# Designing an antibody against a bS18 acetyltransferase

The target is [ribosomal protein bS18]-alanine N-acetyltransferase from Endomicrobiia.

Target sequence: MKLADFSRKYLNDIIEIEKLSFERPWTQDMFIASASNKKVNFKVALENGAVAGYCLYWIIAGETEILNIAVCPLRRRRSYAKAMLADVITKSQKENSKAVFLDVRSDNEAAKKLYFSAGFEQIGVRKKYYKNKDALLLRKNLQ

Starting antibody Fv, numbered sequentially along each chain: VH: QVQLVQSGAEVKKPGASVKVSCKASGYRFANYIIHWVRQAPGQGLEWMGYIFMLGDVAKYNEKFRGKATMTSDTSASTAYMELSSLRSDDTAVYYCARGTRDPGSFDYWGQGTTVTVSS VL: DIVMTQSPSTLSASVGDRVTITCKASQDIDDYLAWYQQKPGKAPKLLISDADNLESGVPSRFSGSGSGTEFTLTISSLQPDDFATYFCQQTYDGTSTFGQGTKLEIK

Predicted structure:
């Protein structure tokens, strides 16, 4: 497993994972625009050259926000999400970020367990952010 | 808490342009789309389009293509909507709004910016 | 283009009345419909998403129903605070469309 920077050769696979992961997936243009934004860190998890997942995040005003994160359903292993999350935390520490923020579906027990074990705590709820499901807002303090 | 704060009221002459801002604050989720909605005096709500705030990817209601230009400043968490070649029938309140990821209803609205175009 | 048509355009009613506002879509939009309340000088407020899901903090006298092409907003017992204009919105595709609005006037 390897973390790489985004390249357009991964785009079609990223779009497929996005469609499988979200009811309203980001469009191709949104991914391309995000990749061109100098503030956005766009990482791709690869297994034997195949896309296993991706993560977009940025660090603004001393806070880190995970903008989008997904793991391919056919390759779902906790190690892929853990590796991408470790990259976010490491980069955030190097940039003196105070905290990392993300959201997670309230019914995604596997992801919640991963984030809580990584030191994230729930600080809010966005009601019905997903169809018929809430989003839990999570924060990891880096101090 | 999420807030959308818009720039103040504007009075313009016909032929001028105006640029309305919408600053988003608070934690935001993966849906970084800001919608623009206009409401002429005594009239209903009219969707103008949206901007994807991580880059200048916009979608326009065809009625406003060429009239409105939607942009963003990602580092300032601010969306902009510029109206060109103003006419008196461009007088309206202009709202920015944030949609949910799914189904895309607008759960947070800016306070509105009144643009008055008078000769 | 999905056209949303509300009826009636204006509705006069008394406190305590049960009122119903109808919204028709020009094509099947499943349950992708939202309802908003707007008071004069204020931004719209989301009342209902997904046709029948009442938003947090919205009084239980408000309810929504419908799917496909025909939807209703019901206020079971009209209160003075309910004087406002109501809009439906399709959320089916990436091009949101609002109904023309229903002005609810309290006698």
């Amino acid at each position: 497993m390897k973390l790489a920077d985004f390249s357009r050769k991964y785009l079609n696979d990223i779009i497929e994972i996005e469609k499988l992961s979200f009811e309203r997936p980001w469009t191709q243009d949104m991914f391309i625009a995000s990749a061109s934004n100098k503030k956005v860190n766009f990482k791709v998890a690869l297994e034997n050259g195949a896309v296993a997942g991706y993560c977009l995040y940025w660090i603004i005003a001393g806070e880190t926000e995970i903008l989008n994160i997904a793991v391919c359903p056919l390759r779902r292993r906790r190690s892929y999400a853990k590796a991408m999350l470790a990259d976010v935390i490491t980069k955030s520490q190097k940039e003196n970020s105070k905290a990392v923020f993300l959201d997670v579906r309230s019914d995604n027990e596997a992801a919640k367990k991963l984030y809580f074990s990584a030191g994230f705590e729930q600080i809010g709820v966005r009601k019905k952010y997903y169809k018929n499901k809430d989003a839990l807002l999570l924060r990891k303090n880096l101090q | 808490q999420v807030q959308l704060v818009q720039s103040g009221a504007e009075v313009k002459k016909p032929g001028a342009s105006v640029k309305v801002s919408c600053k988003a604050s608070g934690y935001r989720f993966a849906n970084y789309i800001i919608h623009w909605v206009r409401q002429a005096p005594g009239q209903g709500l009219e969707w103008m389009g949206y901007i994807f705030m991580l880059g200048d990817v916009a979608k326009y209601n065809e009625k406003f293509r060429g009239k409105a230009t939607m942009t963003s400043d990602t580092s300032a968490s601010t969306a902009y909507m510029e109206l060109s070649s103003l006419r008196s029938d461009d007088t309206a309140v202009y709202y920015c709004a944030r949609g949910t990821r799914d189904p895309g209803s607008f759960d947070y609205w800016g306070q509105g910016t009144t643009v008055t175009v008078s000769s | 283009d999905i056209v949303m048509t509300q009826s009636p355009s204006t509705l006069s009613a008394s406190v305590g009345d049960r009122v119903t506002i109808t919204c028709k879509a020009s094509q099947d939009i499943d349950d992708y419909l939202a309802w908003y309340q707007q008071k004069p000088g204020k931004a719209p407020k989301l009342l209902i998403s997904d046709a029948d899901n009442l938003e947090s903090g919205v009084p239980s006298r408000f309810s929504g129903s419908g799917s496909g092409t025909e939807f209703t907003l019901t206020i079971s017992s009209l209160q003075p605070d309910d004087f406002a204009t109501y809009f439906c919105q399709q959320t089916y595709d990436g091009t949101s469309t609002f109904g023309q609005g229903t002005k609810l006037e309290i006698k």

All structures and binding changes described here are a computational model's predictions, not experimental observations.

## Trial 1: heavy-chain A30R/D102N

Heavy-chain A30R/D102N leaves the modelled interface about level, so the starting antibody remains the working design. In CDR-H1, arginine replaces a marginal alanine contact with a salt bridge to target D103 and a hydrogen bond to target Y130. In CDR-H3, asparagine loses aspartate's salt bridge to target R24 and its backbone bonds to target Y129 and K131. Gain and loss may cancel.

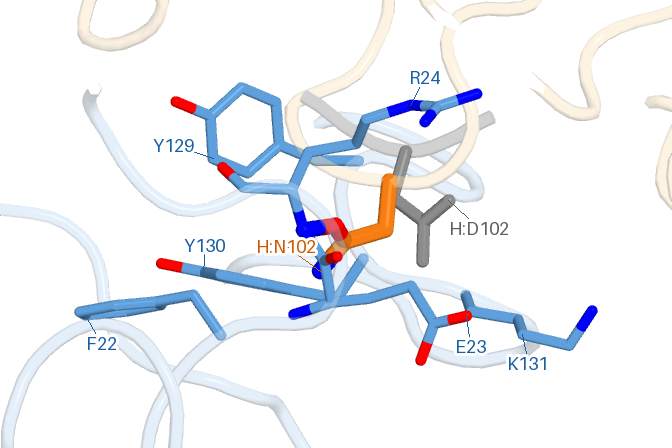
Heavy-chain D102N, with the old side chain in gray, the new in orange, and target residues including R24, Y129 and K131 in blue. In every panel, a dashed line is a polar contact in that particular model; the description keeps to bonds found in a majority of the models.

## Trial 2: heavy-chain A30G and light-chain E55R

Heavy-chain A30G with light-chain E55R is computed to be favorable, and both are kept. Glycine, like alanine, only brushes the target. The light-chain glutamate merely grazes target K128, whereas arginine rests against it and hydrogen-bonds to the backbone of target K127 and K128. Arginine's long reach and hydrogen-bond donors suit backbone carbonyls, though neither change is tested alone.

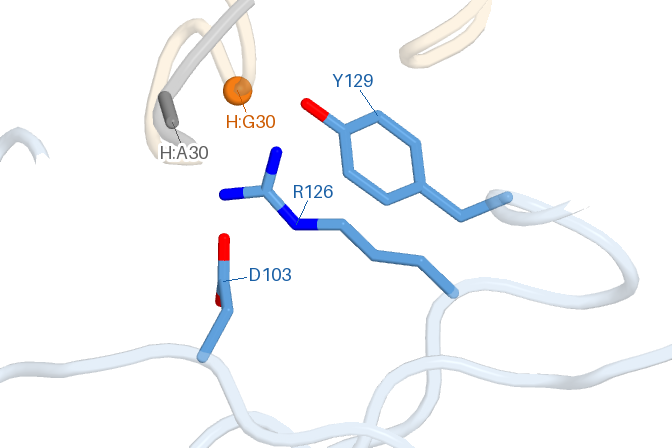
Heavy-chain A30G near target D103, R126 and Y129, with the old binder overlaid on the new pose.

## Trial 3: heavy-chain F52L and light-chain R55Q

With heavy-chain F52L and light-chain R55Q, the modelled interface deteriorates sharply, and the pair is dropped. In the working design, the phenylalanine lies against target W26 and M30, and the arginine bonds to the target backbone. The variant cannot be placed reliably, so its contacts are unknown. Losing the aromatic ring, the arginine or both could be responsible.

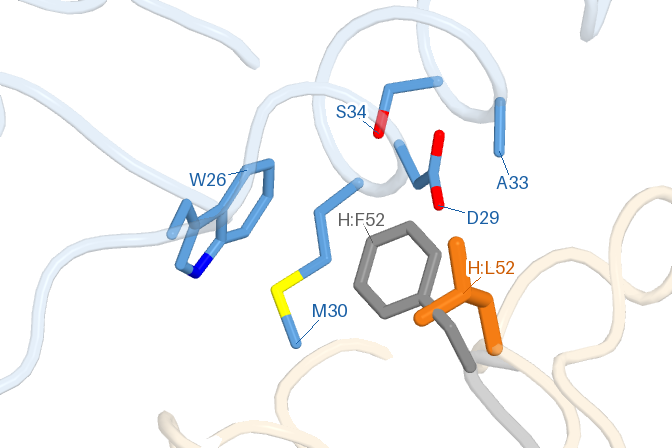
Heavy-chain F52L, with target residues including W26 and M30.

## Trial 4: heavy-chain N31I

Heavy-chain N31I is computed to be unfavorable and is not kept. The asparagine's backbone hydrogen-bonds to target Y129, while isoleucine finds no lasting contact. Because the lost bond comes from the backbone, the branched side chain may be shifting how CDR-H1 sits.

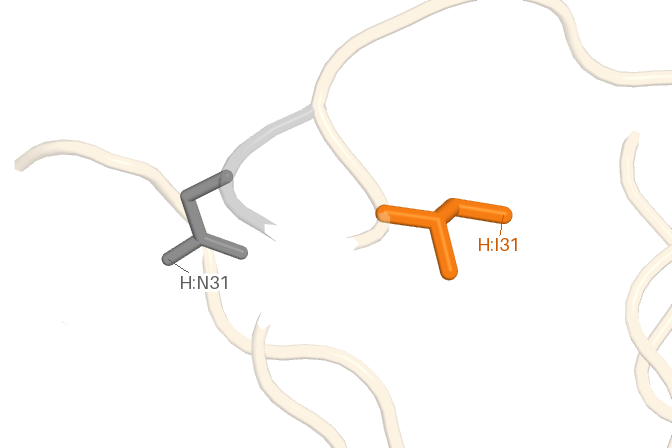
Heavy-chain N31I, with the old binder overlaid on the new pose and no target residue near enough to draw.

## Trial 5: heavy-chain Y27K/L54V

The modelled interface improves with heavy-chain Y27K/L54V, which joins the working design. The tyrosine has no consistent partner at this stage, while lysine forms a salt bridge with target E63. In CDR-H2, valine keeps leucine's contacts with target W58, L67 and N37, trading target W26 for S34. Nearby, heavy-chain R28, N31 and Y32 gain packing. Either charge pairing or a better-fitting hydrophobic side chain could explain the gain.

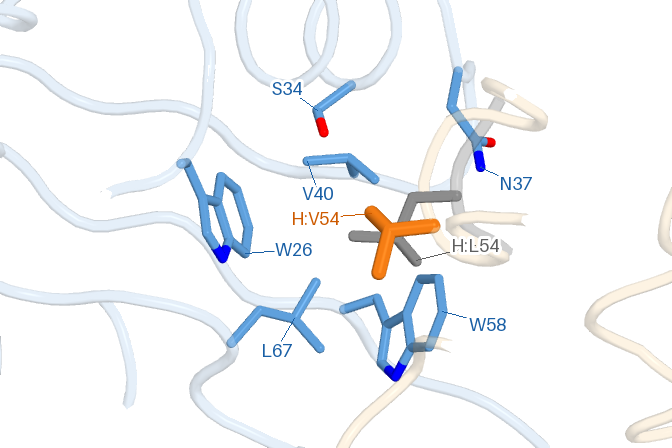
Heavy-chain L54V among target W26, S34, N37, W58 and L67.

## Trial 6: heavy-chain V57L

Heavy-chain V57L is computed to be favorable and carries forward. Valine at this CDR-H2 position rests only on target D29, while leucine also reaches M30 and A33 on the same target helix. Its extra carbon probably covers more of the helix's nonpolar surface.

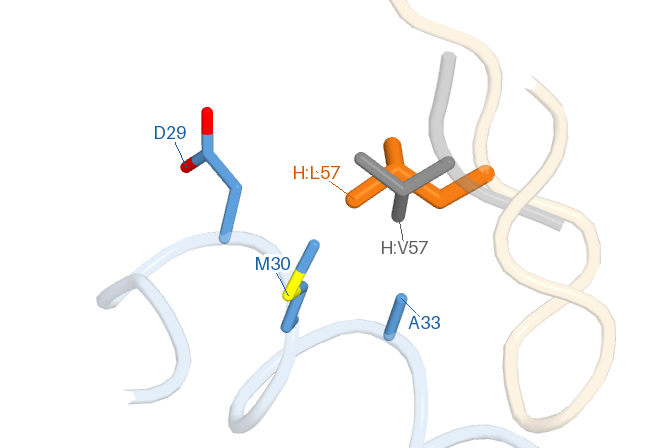
Heavy-chain V57L beside target D29, M30 and A33.

## Trial 7: heavy-chain P103M and light-chain Y32K/D50Y/G94D

Combining heavy-chain P103M with light-chain Y32K/D50Y/G94D improves the modelled interface, and all four changes stay. In CDR-H3, methionine exchanges proline's backbone bond to target R24 for packing against target K128. Light-chain Y50 lies against target K131, which the aspartate only skims. Both new side chains can cover a lysine's hydrocarbon stem.

Light-chain K32, however, loses tyrosine's hydrogen bond to target E23 and puts a positive charge near target K131, while light-chain D94 remains peripheral. The new packing may outweigh the costs, but no single change can take the credit.

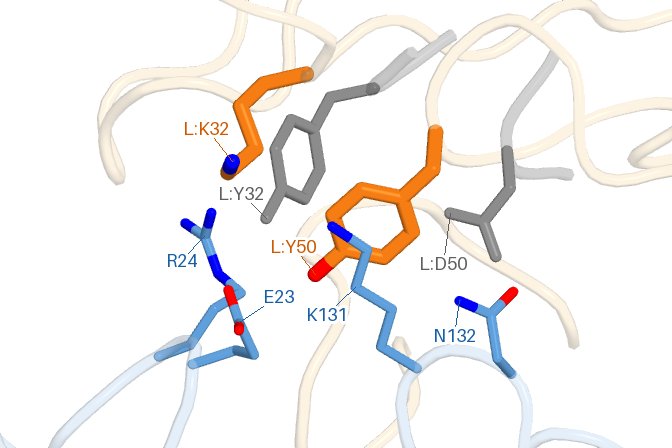
Light-chain Y32K/D50Y near target E23, R24, K131 and N132.

## Trial 8: heavy-chain D56E

Heavy-chain D56E is computed to be about neutral, and the working design stands. Neither acid makes a sustained target contact from this CDR-H2 position, so the added length apparently has nothing to reach.

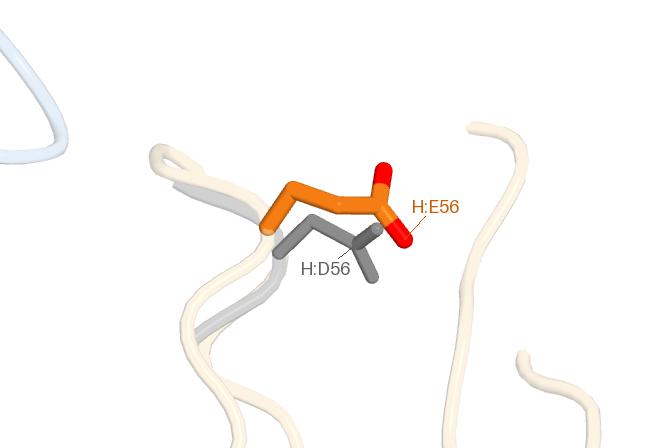
Heavy-chain D56E, with no target residue close enough to show.

## Trial 9: heavy-chain R101F/D102V

The modelled interface deteriorates under heavy-chain R101F/D102V, so both CDR-H3 changes are discarded. Phenylalanine still touches target Y129 and Y130 but cannot replace arginine's salt bridge to target E18. Valine meets target M30 in place of aspartate's partners, target E23, Y130 and K131. Both positions lose their backbone bonds to target Y129. Hydrophobic contact seems a poor substitute for this polar network.

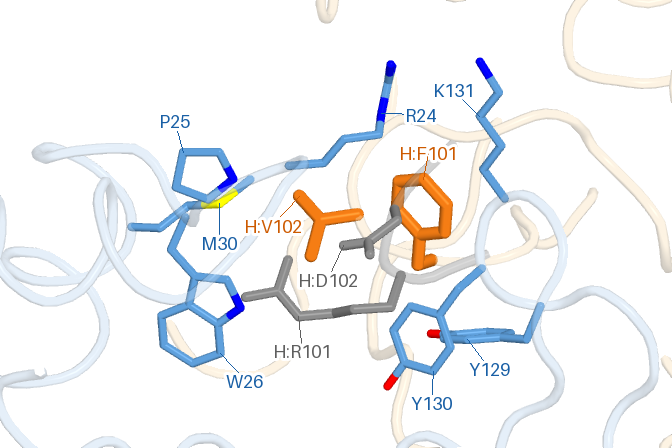
Heavy-chain R101F/D102V, with target residues including R24, M30, Y129 and Y130.

## Trial 10: heavy-chain K27Y/N31I

Heavy-chain K27Y/N31I is computed to be strongly unfavorable and is set aside. By now, heavy-chain position 27 only grazes the target with either residue. Isoleucine gives up asparagine's hold on target Y129 and sits against target E65 and L67, while neighboring heavy-chain Y32 loses its bond to target E65 and its packing on target W58. Both trials containing N31I lose the same backbone bond, suggesting a disturbed CDR-H1, although K27Y may contribute here.

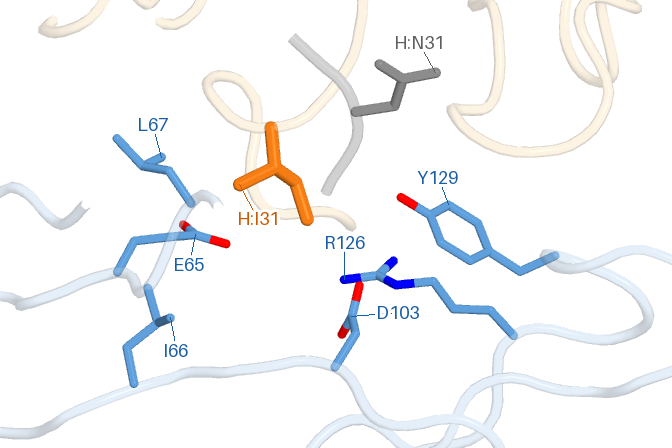
Heavy-chain N31I, with target residues including E65, L67 and Y129.

## Trial 11: heavy-chain G55S/L57Q

With heavy-chain G55S/L57Q, the modelled interface deteriorates badly, and neither change is kept. Serine settles against target A33, which glycine only brushes. Glutamine retains that same partner but loses leucine's contacts with target D29 and M30, and heavy-chain V54 leaves target S34. A polar amide may suit this helix face poorly, or the loop may need glycine's flexibility.

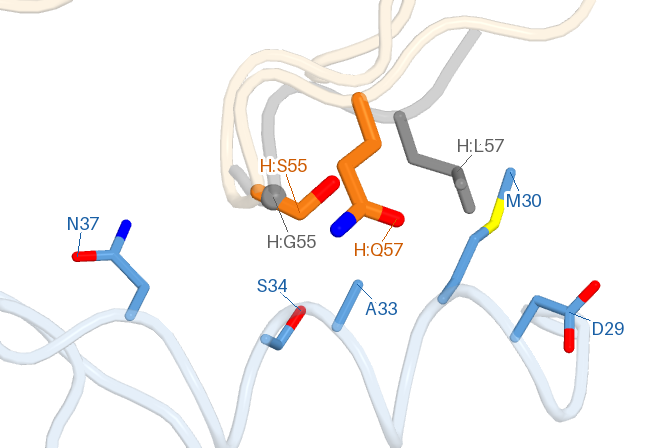
Heavy-chain G55S/L57Q beside target D29, M30, A33 and S34.

## Trial 12: heavy-chain R98L and light-chain R55K

Heavy-chain R98L with light-chain R55K makes little computed difference, leaving the working design unchanged. Leucine removes a CDR-H3 positive charge near target R126 but makes no lasting contact. Lysine loses the light-chain arginine's bonds to the backbone of target K127 and K128. Reduced repulsion may offset the missing bonds.

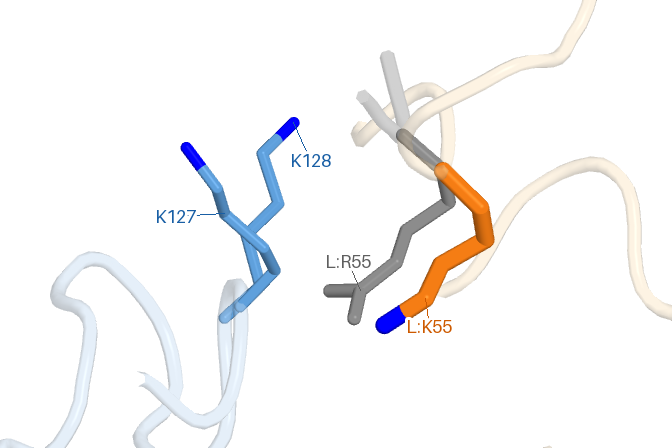
Light-chain R55K beside target K127 and K128.

## Trial 13: heavy-chain Y32S and light-chain Y50D

Pairing heavy-chain Y32S with light-chain Y50D is computed to be unfavorable, so both tyrosines stay. The heavy-chain tyrosine spans target W58, E65 and L67 and hydrogen-bonds to the glutamate, whereas serine hardly reaches target L67. The light-chain aspartate replaces packing on target K131 with a salt bridge. The new polar contacts apparently cannot make up for the lost aromatic ones.

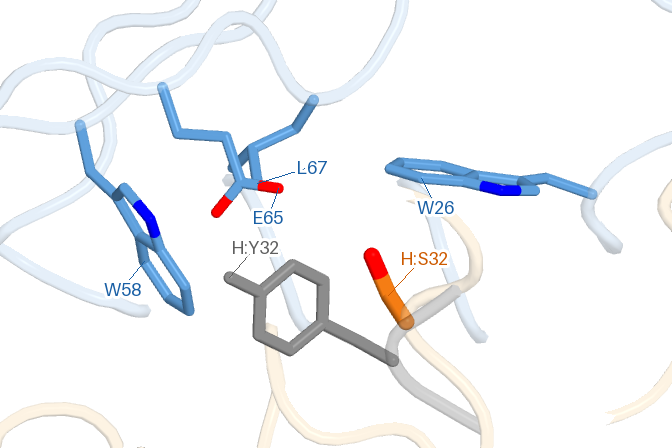
Heavy-chain Y32S near target W26, W58, E65 and L67.

## Trial 14: light-chain N53I

The modelled interface holds steady with light-chain N53I, which is not adopted. This CDR-L2 asparagine hydrogen-bonds to target K128 and N132, while isoleucine leans on target K131 and N132. The two kinds of contact seem roughly interchangeable here.

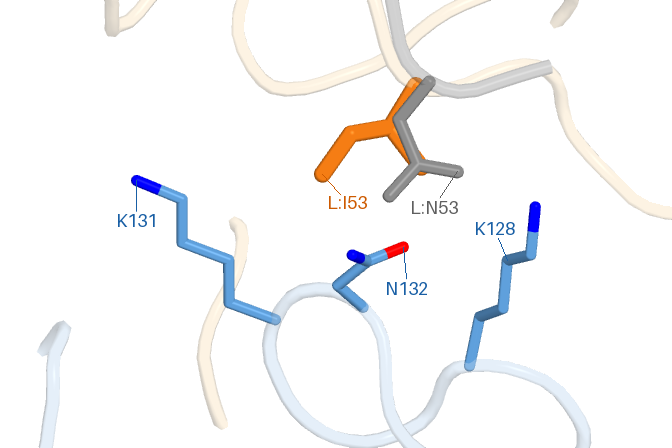
Light-chain N53I beside target K128, K131 and N132.

## Trial 15: light-chain Y50D/D93Q

Light-chain Y50D/D93Q is computed to be roughly neutral and is left out. Aspartate again swaps packing on target K131 for a salt bridge, while glutamine in CDR-L3 loses a backbone bond to target R24. Since Y50D is tolerated here, heavy-chain Y32S is the likelier cause of the decline in trial 13.

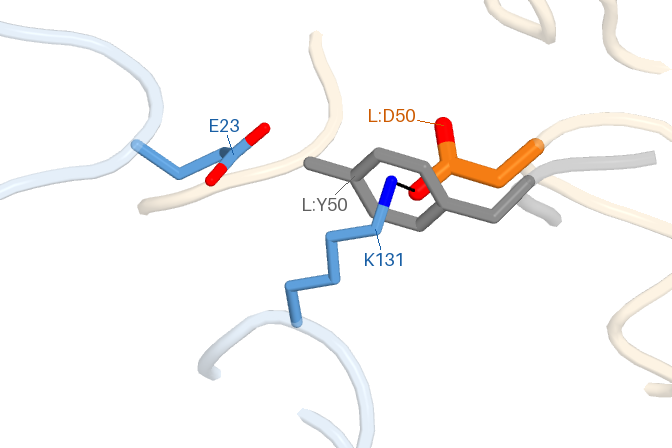
Light-chain Y50D near target E23 and K131.

## The final design

The best design is the one from trial 7, predicted to be far better than the start, with a confidently modelled interface. It carries heavy-chain Y27K/A30G/L54V/V57L/P103M and light-chain Y32K/D50Y/E55R/G94D.

Final sequence: VH: QVQLVQSGAEVKKPGASVKVSCKASGKRFGNYIIHWVRQAPGQGLEWMGYIFMVGDLAKYNEKFRGKATMTSDTSASTAYMELSSLRSDDTAVYYCARGTRDMGSFDYWGQGTTVTVSS VL: DIVMTQSPSTLSASVGDRVTITCKASQDIDDKLAWYQQKPGKAPKLLISYADNLRSGVPSRFSGSGSGTEFTLTISSLQPDDFATYFCQQTYDDTSTFGQGTKLEIK

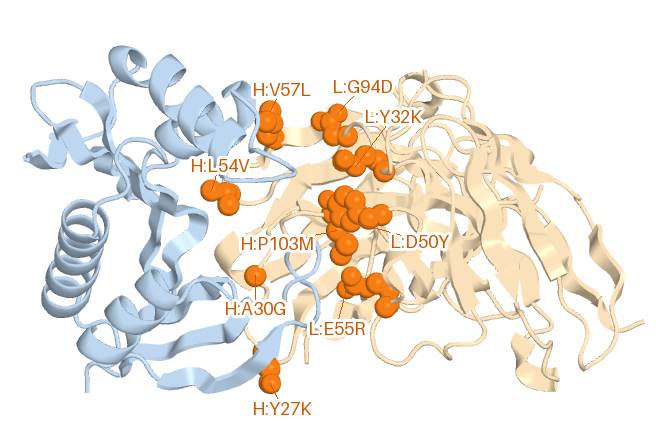
The final complex, with the target in pale blue, the binder in pale orange and side chains that differ from the start as orange spheres.

## What this target wants

Along the target surface formed by W26, M30, A33, W58 and L67, the predictions favor aromatic and aliphatic side chains: heavy-chain Y32, F52, V54 and L57. Of the gains, only leucine at heavy-chain 57 is isolated by a single change. The target's acids pair with arginines, heavy-chain R28 meeting target E63 and E65, and heavy-chain R101 meeting target E18.

On the target loop from K127 to N132, the predictions favor backbone hydrogen bonding, supplied by heavy-chain G30, N31, R101 and D102 and light-chain R55. Heavy-chain M103 and light-chain Y50 cover its lysines, although light-chain positions 50 and 53 appear to accept either polar or packing contacts.

The predictions argue against isoleucine at heavy-chain 31. On the less certain evidence of paired changes, they also disfavor shrinking heavy-chain Y32 or F52, making heavy-chain G55 and L57 polar, and replacing heavy-chain R101 and D102 with hydrophobic residues.